Substitutions in a nanobody designed against a bacterial winged helix-turn-helix transcriptional regulator

Sequence of the target, a bacterial winged helix-turn-helix transcriptional regulator: MQSTSMYHERLALYAKAMAHPVRIFILETLVAEGEMLSGVLFERLNIARSTLSQHLKELKEVGLINGKEEPPKIYYSINVKNWNEAKQMLNTFFK

Sequence of the starting binder, a 121-residue nanobody (VHH): QVQLVETGGGSVQAGDSLTLSCAASERIEDFAIIGWYRQVPGKEREPVAALRVLSDKTNYADSVEGRFTISRDNAKNTMYLRMSSLKPEDTAVYYCAAAETVYPSGRYDYWGQGTQVTVSS

Modelled complex:
């Protein structure tokens, strides 16, 4: 009997991270803008700060975004290598 | 280890055009940002051009805007700097650079060895 593979687990993690309208918006915004202060993301979204922080944490934990500190500011950007990996895996999956 | 190798430098006359190439040992599309810097002896390296890979958004130094174009060819793993209307002030060693993420400081992770561009009046 075969179990799930590392491929199945990684694809599922990417899909789960993207499975929320706010996280889709964050990802689209970061792709278009490059890097962005957390405060600027907050201004563009009509949600609580703690809710935004949790969404950013989920995207960062799966590796789709990077957070970089230049105190007192935090910048977020796409992790481009992992983004391309997710794109390739999803393209292959949906073929 | 990521390696970047510049080619295409040389001596030209003011008003000429020249295209620099930078071959990468990794896929160009996997970097977050790629760019070109230049250095005149005795001065700090200065930014010339940058390209954000996912958006293709570009930025240029004021002194080169309208004259220089950064581009890339993913299939060849190569970035380019097309330089037109060259001036003696463009004389410098040119470096390509790449980073896996966009740093707030503007730093780059990887650098080429440099190629000399000399523009005579």
């Amino acid at each position: 009997m075969q179990s799930t593979s590392m491929y199945h687990e990684r694809l599922a993690l990417y899909a789960k991270a993207m499975a929320h309208p706010v996280r889709i918006f964050i990802l689209e915004t970061l792709v278009a803008e490059g890097e962005m202060l957390s405060g600027v993301l907050f201004e563009r979204l009509n949600i609580a700060r703690s809710t935004l922080s949790q969404h950013l944490k989920e995207l960062k934990e799966v590796g789709l975004i990077n957070g970089k500190e230049e105190p007192p500011k935090i910048y977020y950007s796409i992790n481009v290598k992992n983004w391309n990996e997710a794109k390739q895996m999803l393209n292959t999956f949906f073929k | 280890q990521v390696q970047l190798v510049e080619t295409g430098g040389g001596s030209v006359q003011a008003g000429d055009s020249l295209t620099l190439s930078c071959a990468a040992s990794e896929r160009i599309e996997d970097f977050a940002i790629i760019g070109w810097y230049r250095q005149v002896p005795g001065k700090e390296r200065e930014p010339v051009a940058a390209l954000r890979v996912l958006s293709d958004k570009t930025n240029y130094a004021d002194s080169v805007e309208g004259r220089f174009t950064i581009s890339r060819d993913n299939a060849k793993n190569t970035m380019y700097l097309r330089m037109s209307s060259l001036k003696p002030e463009d004389t410098a060693v040119y470096y390509c650079a790449a980073a896996e993420t966009v740093y707030p400081s503007g730093r780059y992770d990887y650098w080429g060895q440099g190629t000399q561009v000399t523009v005579s009046s």

The site spanned target helix residues Val31, Val80, Lys81, Trp83 and Asn84, strand residues Lys68, Tyr75, Ser77 and Ile78, and a loop carrying Glu35. In the starting binder, CDR1 met Lys81 and Asn84, CDR2 met a hydrophobic patch around Val31 and formed a salt bridge to Glu35, and CDR3 lay against Glu35 and the strands. Numbering runs sequentially along each chain and follows no antibody scheme.

Nothing was measured experimentally, and all structures and binding effects were computational predictions. Each step was made on, and compared with, the best design so far, called the reference.

In step 1, the Glu29Asn variant seemed to have about the same predicted affinity as the starting design. This CDR1 residue hydrogen-bonded to target Asn84 through its backbone, and asparagine kept that bond despite being shorter and uncharged. The substitution was not retained.

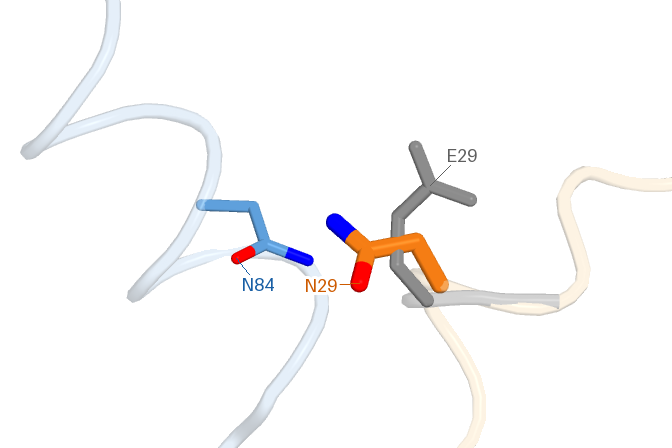
Glu29Asn is shown near target Asn84, with the old side chain in gray, the new one in orange and the target in blue. Throughout, dashed lines are the polar contacts of just the one model drawn; the text follows the consensus of the predictions, so the two can differ.

In step 2, Glu29Tyr kept predicted binding roughly steady. The backbone bond to target Asn84 also survived an aromatic side chain, suggesting that the position contributed mainly through its main chain. The starting design remained the reference.

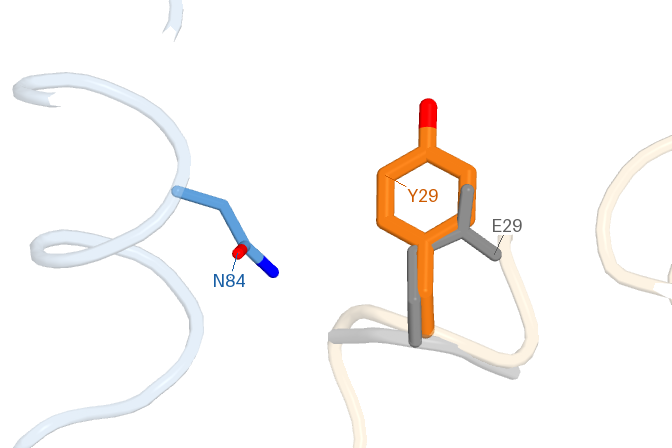
Glu29Tyr is shown near target Asn84.

In step 3, the Tyr103Phe variant was predicted to perform on par with the reference. The CDR3 tyrosine had only grazed target Lys68, whereas phenylalanine lay against Glu35, Lys68 and Tyr75. However, binder Thr101 lost its hydrogen bond to target Ser77, and binder Pro104 left target Tyr75. The gains and losses may have cancelled, and tyrosine was kept.

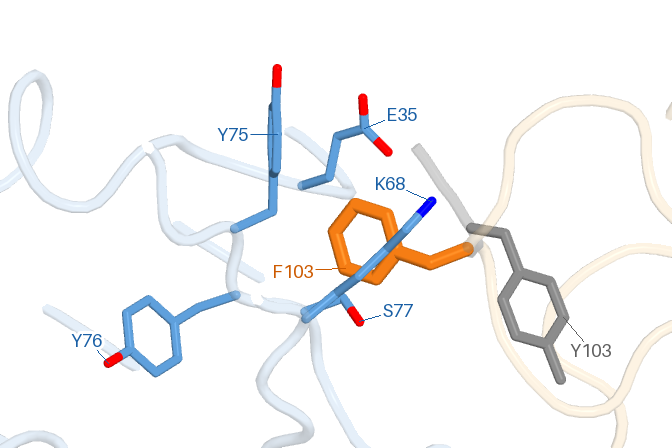
Tyr103Phe is shown with target Glu35, Lys68, Tyr75, Tyr76 and Ser77.

In step 4, Ser55Ala stabilized the modelled complex. The CDR2 serine had brushed target Val31 and Ala32, while alanine made no lasting contact. Elsewhere, binder Arg52 gained a hydrogen bond to the backbone of target Ala32, and binder Thr101 and Val102 settled against target Glu35 and Gly34, respectively. Thr101 gave up its bond to target Ser77, and binder Pro104 its contact with target Tyr75. The benefit was probably indirect, with removal of the hydroxyl letting the loops seat differently. This variant became the reference.

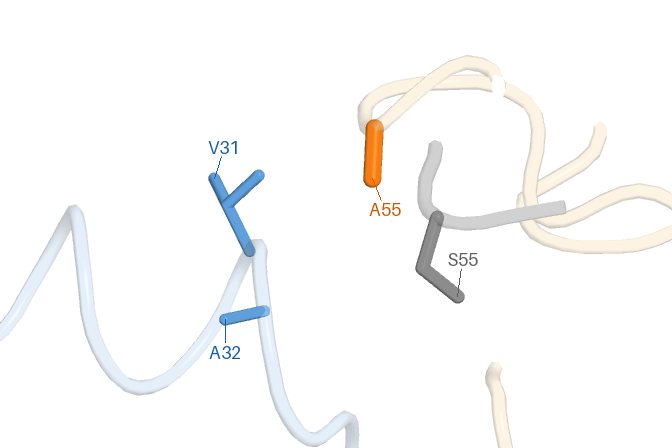
Ser55Ala is shown with target Val31 and Ala32.

In step 5, with Ala32Asp and Leu54Glu in the binder, predicted binding went down sharply. Leu54 in CDR2 had nestled among target Val31, Ile78, Val80 and Trp83, and binder Ala32 in CDR1 had lightly touched Val80. The variant could not be placed reliably on the target. A carboxylate is costly to bury among hydrophobic groups, which made Glu54 a plausible cause, but the two substitutions were not separated. Both were discarded.

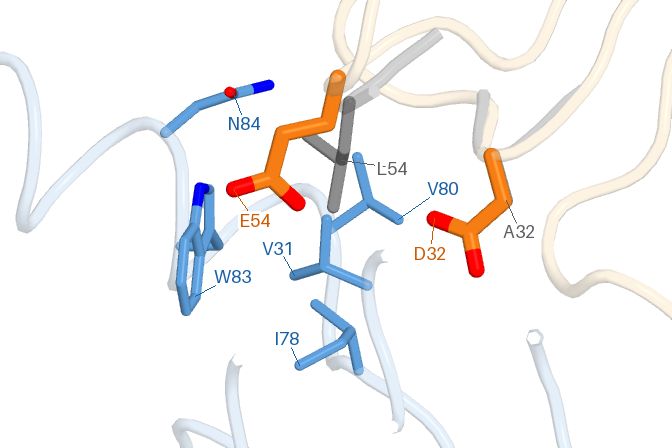
Leu54Glu and Ala32Asp are shown with target Val31, Ile78, Val80, Trp83 and Asn84, with the variant laid onto the earlier design's pose.

In step 6, following Asp30Leu, computed affinity decreased greatly. Asp30 in CDR1 had rested against target Lys81 and hydrogen-bonded to Asn84. Leucine kept the Lys81 contact, but its side chain cannot form hydrogen bonds. Loss of that bond, and perhaps of a negative charge near the lysine, probably explained the drop. Aspartate was kept.

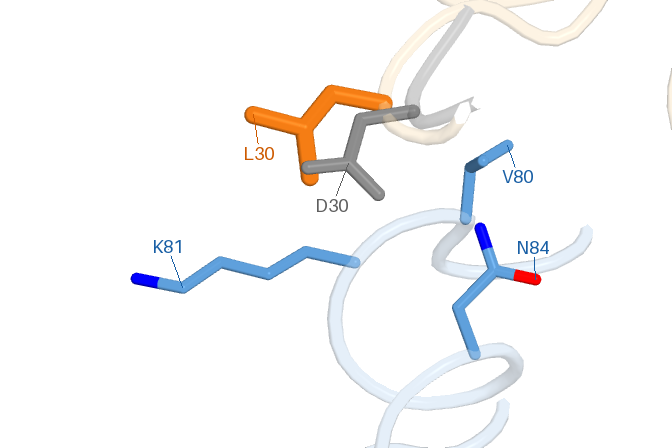
Asp30Leu is shown with target Val80, Lys81 and Asn84.

In step 7, the variant carrying Ile33Val and Tyr103Arg appeared roughly equal to the reference in predicted affinity. Neither residue at CDR1 position 33 contacted the target consistently. Tyr103 had by now been lying against target Glu35, and arginine replaced this contact with a positive charge near target Lys68. The contacts did not explain why this apparently unfavorable exchange carried no clear cost. Neither substitution was retained.

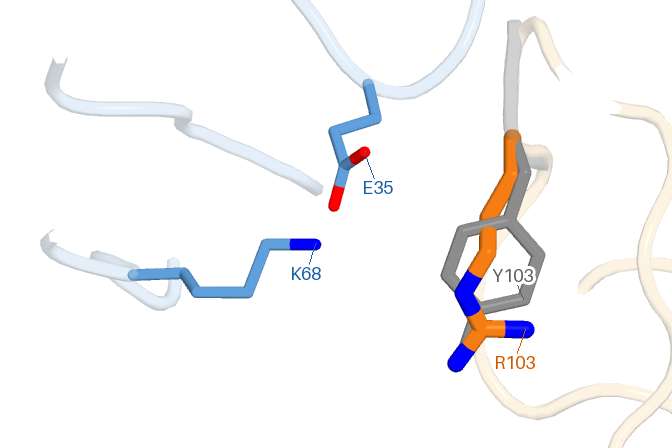
Tyr103Arg is shown with target Glu35 and Lys68.

In step 8, Phe31Met with Tyr103Arg lowered predicted binding. Position 31 in CDR1 only skimmed target Val80 before and after, and Arg103 again approached target Lys68. Binder Val102 lost its backbone hydrogen bond with target Glu35 and shifted its packing from Gly34 to Glu35. Binder Thr101 also left Glu35, while binder Pro104 regained target Tyr75. Because Arg103 had been tolerated in step 7, Met31 or the combination may have unsettled CDR3, although neither substitution was tested alone. The reference was unchanged.

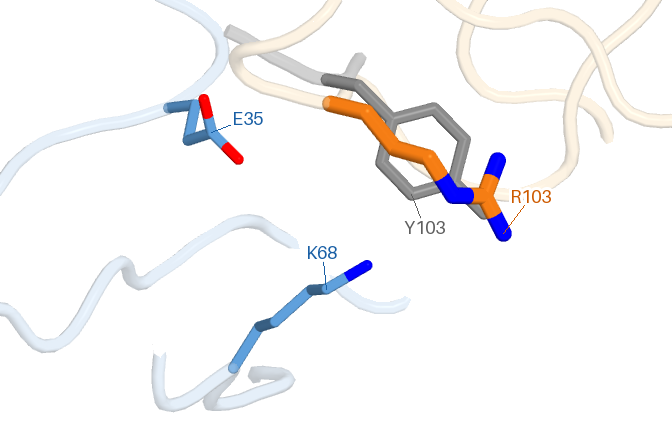
Tyr103Arg is shown with target Glu35 and Lys68, with the old binder laid onto the new pose.

In step 9, the Val102Thr variant performed worse than the reference in the predictions. The CDR3 valine had sat against target Gly34 and shared a backbone-to-backbone hydrogen bond with Glu35. Threonine replaced these with a different hydrogen bond to Glu35. Binder Tyr103 gained bonds to target Glu35 and Glu70, but binder Thr101 and Pro104 both stopped packing against Glu35. The new polar contacts apparently did not make up for the lost close fit to the target loop, and valine was kept.

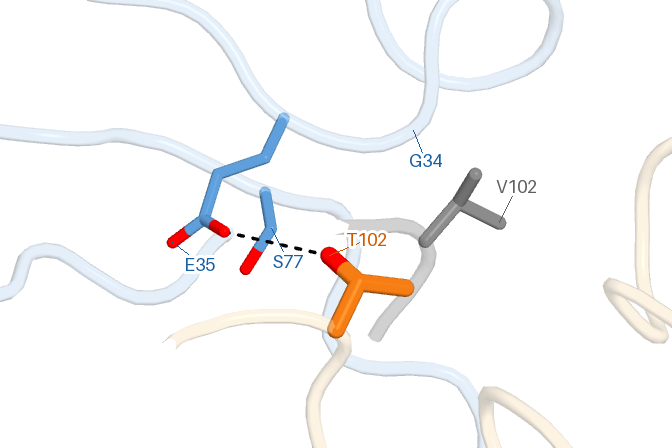
Val102Thr is shown with target Gly34, Glu35 and Ser77.

In step 10, Leu54Tyr with Ala55Ile strongly destabilized the modelled complex. No dependable binding geometry emerged, so the new contacts were unknown. Tyrosine may have been too bulky for the space that leucine filled among target Val31, Ile78, Val80 and Trp83, although a contribution from Ile55 could not be excluded. The pair was dropped.

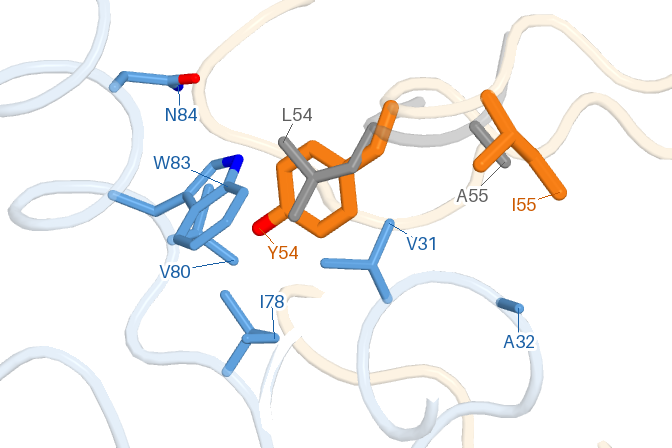
Leu54Tyr and Ala55Ile are shown with target Val31, Ala32, Ile78, Val80, Trp83 and Asn84.

In step 11, with Leu54Gly, predicted binding fell steeply. Glycine removed the side chain that had engaged target Val31, Ile78, Val80 and Trp83, and the binder's placement again became uncertain. This single substitution isolated the importance of Leu54, which probably served as a hydrophobic anchor, though added backbone flexibility may also have mattered. Leucine was kept.

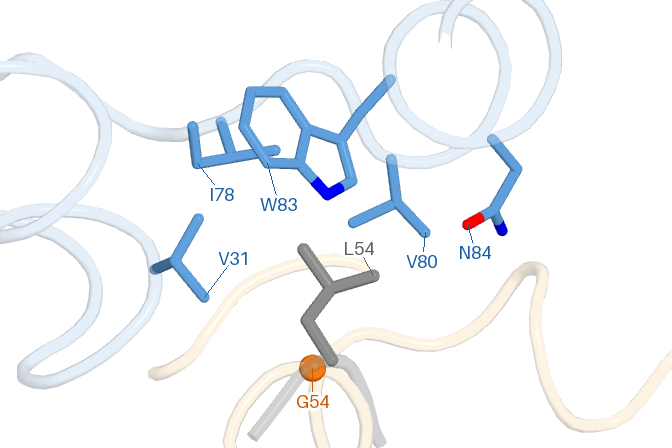
Leu54Gly is shown with target Val31, Ile78, Val80, Trp83 and Asn84.

In step 12, following Ala55Val and Thr101Val, computed affinity increased. Val55 reached target Val31, which alanine had not steadily contacted. In CDR3, Val101 kept threonine's packing against target Glu35 and added Ser77. The first substitution enlarged a nonpolar side chain beside the hydrophobic patch, and the second exchanged a hydroxyl for a methyl group with little change in shape. Either or both could have produced the gain, and both entered the reference.

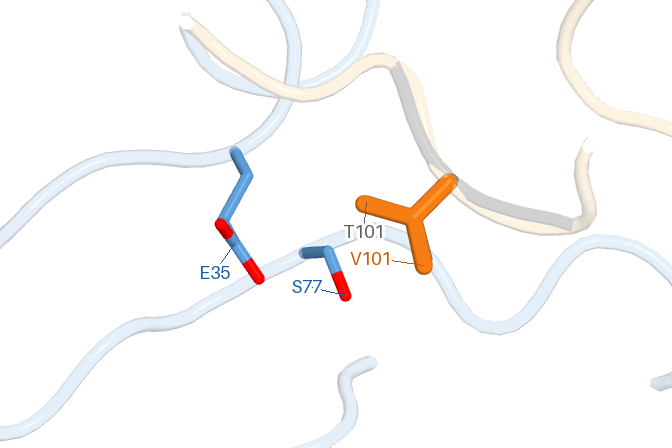
Thr101Val is shown with target Glu35 and Ser77.

In step 13, the variant carrying Asp30Glu and Tyr103Thr showed far lower predicted affinity than the reference. Glu30 lost the hydrogen bond to target Asn84 and made only glancing contact with Val80 and Lys81. Thr103 scarcely reached target Glu35, and binder Pro104 lost its contact there too. Keeping the negative charge at position 30 thus did not preserve its contacts, possibly because glutamate was too long, but the CDR3 losses may have shared responsibility. Both substitutions were discarded.

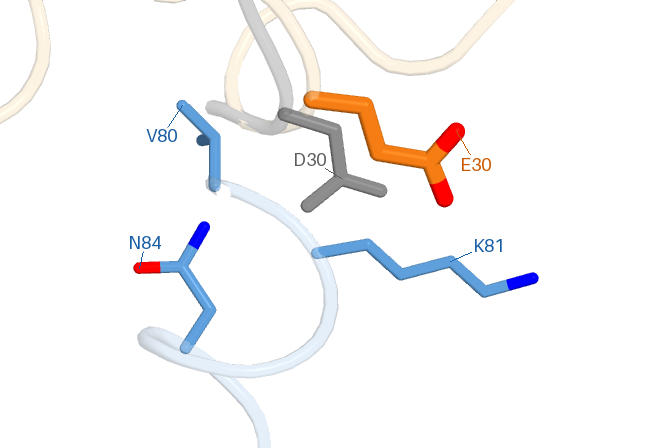
Asp30Glu is shown with target Val80, Lys81 and Asn84.

In step 14, Leu54Tyr with Val101Lys lowered predicted binding severely. The variant had no trustworthy position on the target. Tyrosine again replaced the leucine at the hydrophobic patch, and a long, charged lysine replaced the compact valine that had lain against target Glu35 and Ser77. Every variant lacking Leu54 had fared similarly, so the lysine's own effect could not be judged. The reference stood.

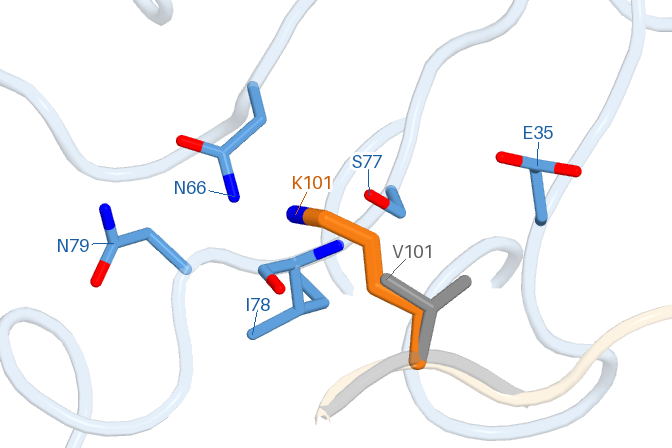
Val101Lys is shown with target Glu35, Asn66, Ser77, Ile78 and Asn79, with the variant laid onto the earlier design's pose.

In step 15, the Pro104Thr variant was predicted to perform better than the reference. The CDR3 proline had simply leaned on target Glu35. Threonine hydrogen-bonded to Glu35 through both backbone and side chain and packed against Glu35 and Tyr75, although binder Tyr103 lost its Glu35 contact. Unlike proline, threonine offers a backbone NH and a hydroxyl, and these donors probably suited the acidic residue. The substitution was carried forward.

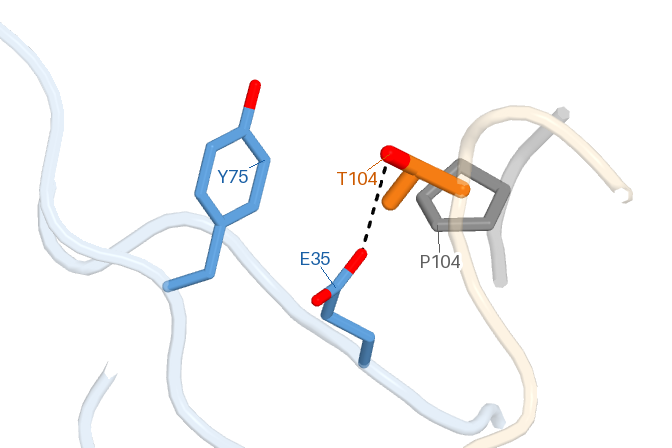
Pro104Thr is shown with target Glu35 and Tyr75.

In step 16, Asp30Gln with Glu100Ile destabilized the modelled complex. Gln30 lost the contacts with target Lys81 and Asn84 and merely grazed Val80. Position 100 in CDR3 stayed at the fringe of target Ile78 and Val80. The contacts therefore pointed to position 30, in line with its earlier replacements, although Glu100Ile was not assessed separately. Neither was retained.

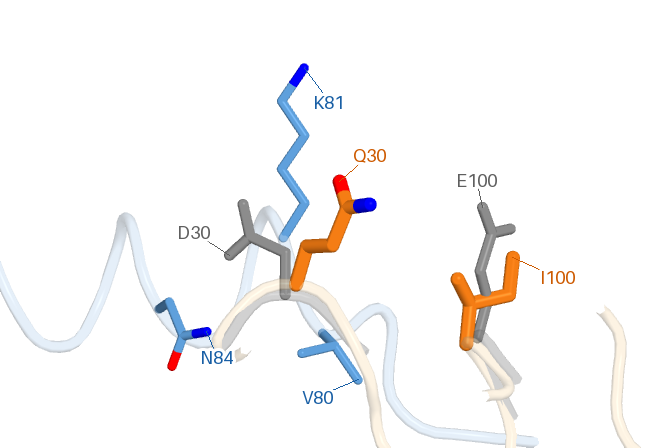
Asp30Gln and Glu100Ile are shown with target Val80, Lys81 and Asn84.

In step 17, with Val55Ile, predicted binding stayed about where it was. Isoleucine met target Val31 as valine had, while binder Arg52 lost its packing against target Glu33. The extra carbon seemed to add nothing useful, and valine was kept. Tolerance of Ile55 here also made Tyr54 the likelier cause of the loss in step 10.

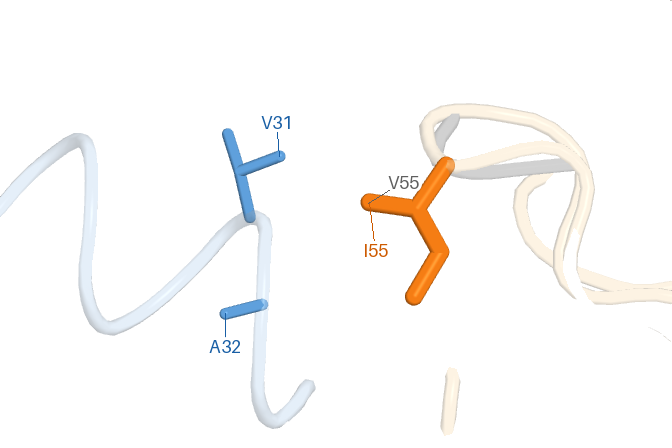
Val55Ile is shown with target Val31 and Ala32.

The best design overall was that of step 15, which differed from the start by Ser55Val, Thr101Val and Pro104Thr. Its predicted binding was far better than that of the starting design, and its interface was modelled with confidence.

Final sequence: QVQLVETGGGSVQAGDSLTLSCAASERIEDFAIIGWYRQVPGKEREPVAALRVLVDKTNYADSVEGRFTISRDNAKNTMYLRMSSLKPEDTAVYYCAAAEVVYTSGRYDYWGQGTQVTVSS

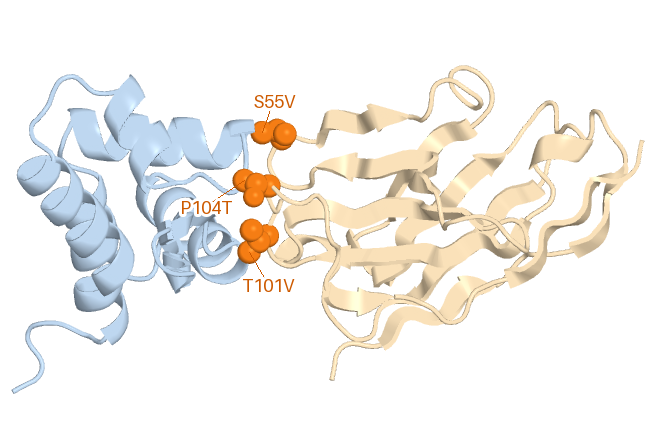
The whole final complex is shown with the target in pale blue, the binder in pale orange and the side chains that differ from the start as orange spheres.

Taken together, the predictions favored a binder built around Leu54 and Asp30. Position 54 called for a medium-sized aliphatic side chain against target Val31, Ile78, Val80 and Trp83, and position 30 for a short acidic one able to lie against target Lys81 and hydrogen-bond to Asn84. At binder position 55, valine or isoleucine suited target Val31. Along the target's Gly34 and Glu35 loop, the predictions favored binder Val102 with its backbone hydrogen bond, and a small hydrogen-bond donor, threonine, at 104. Valine at 101 also fitted, although its benefit was seen only together with Val55.

Binder position 29 tolerated quite different side chains, and position 103 showed some latitude. The predictions argued against glycine at 54, leucine at 30 and threonine at 102. On the weaker evidence of paired substitutions, they also disfavored a charged or bulky aromatic residue at 54 and longer polar residues at 30.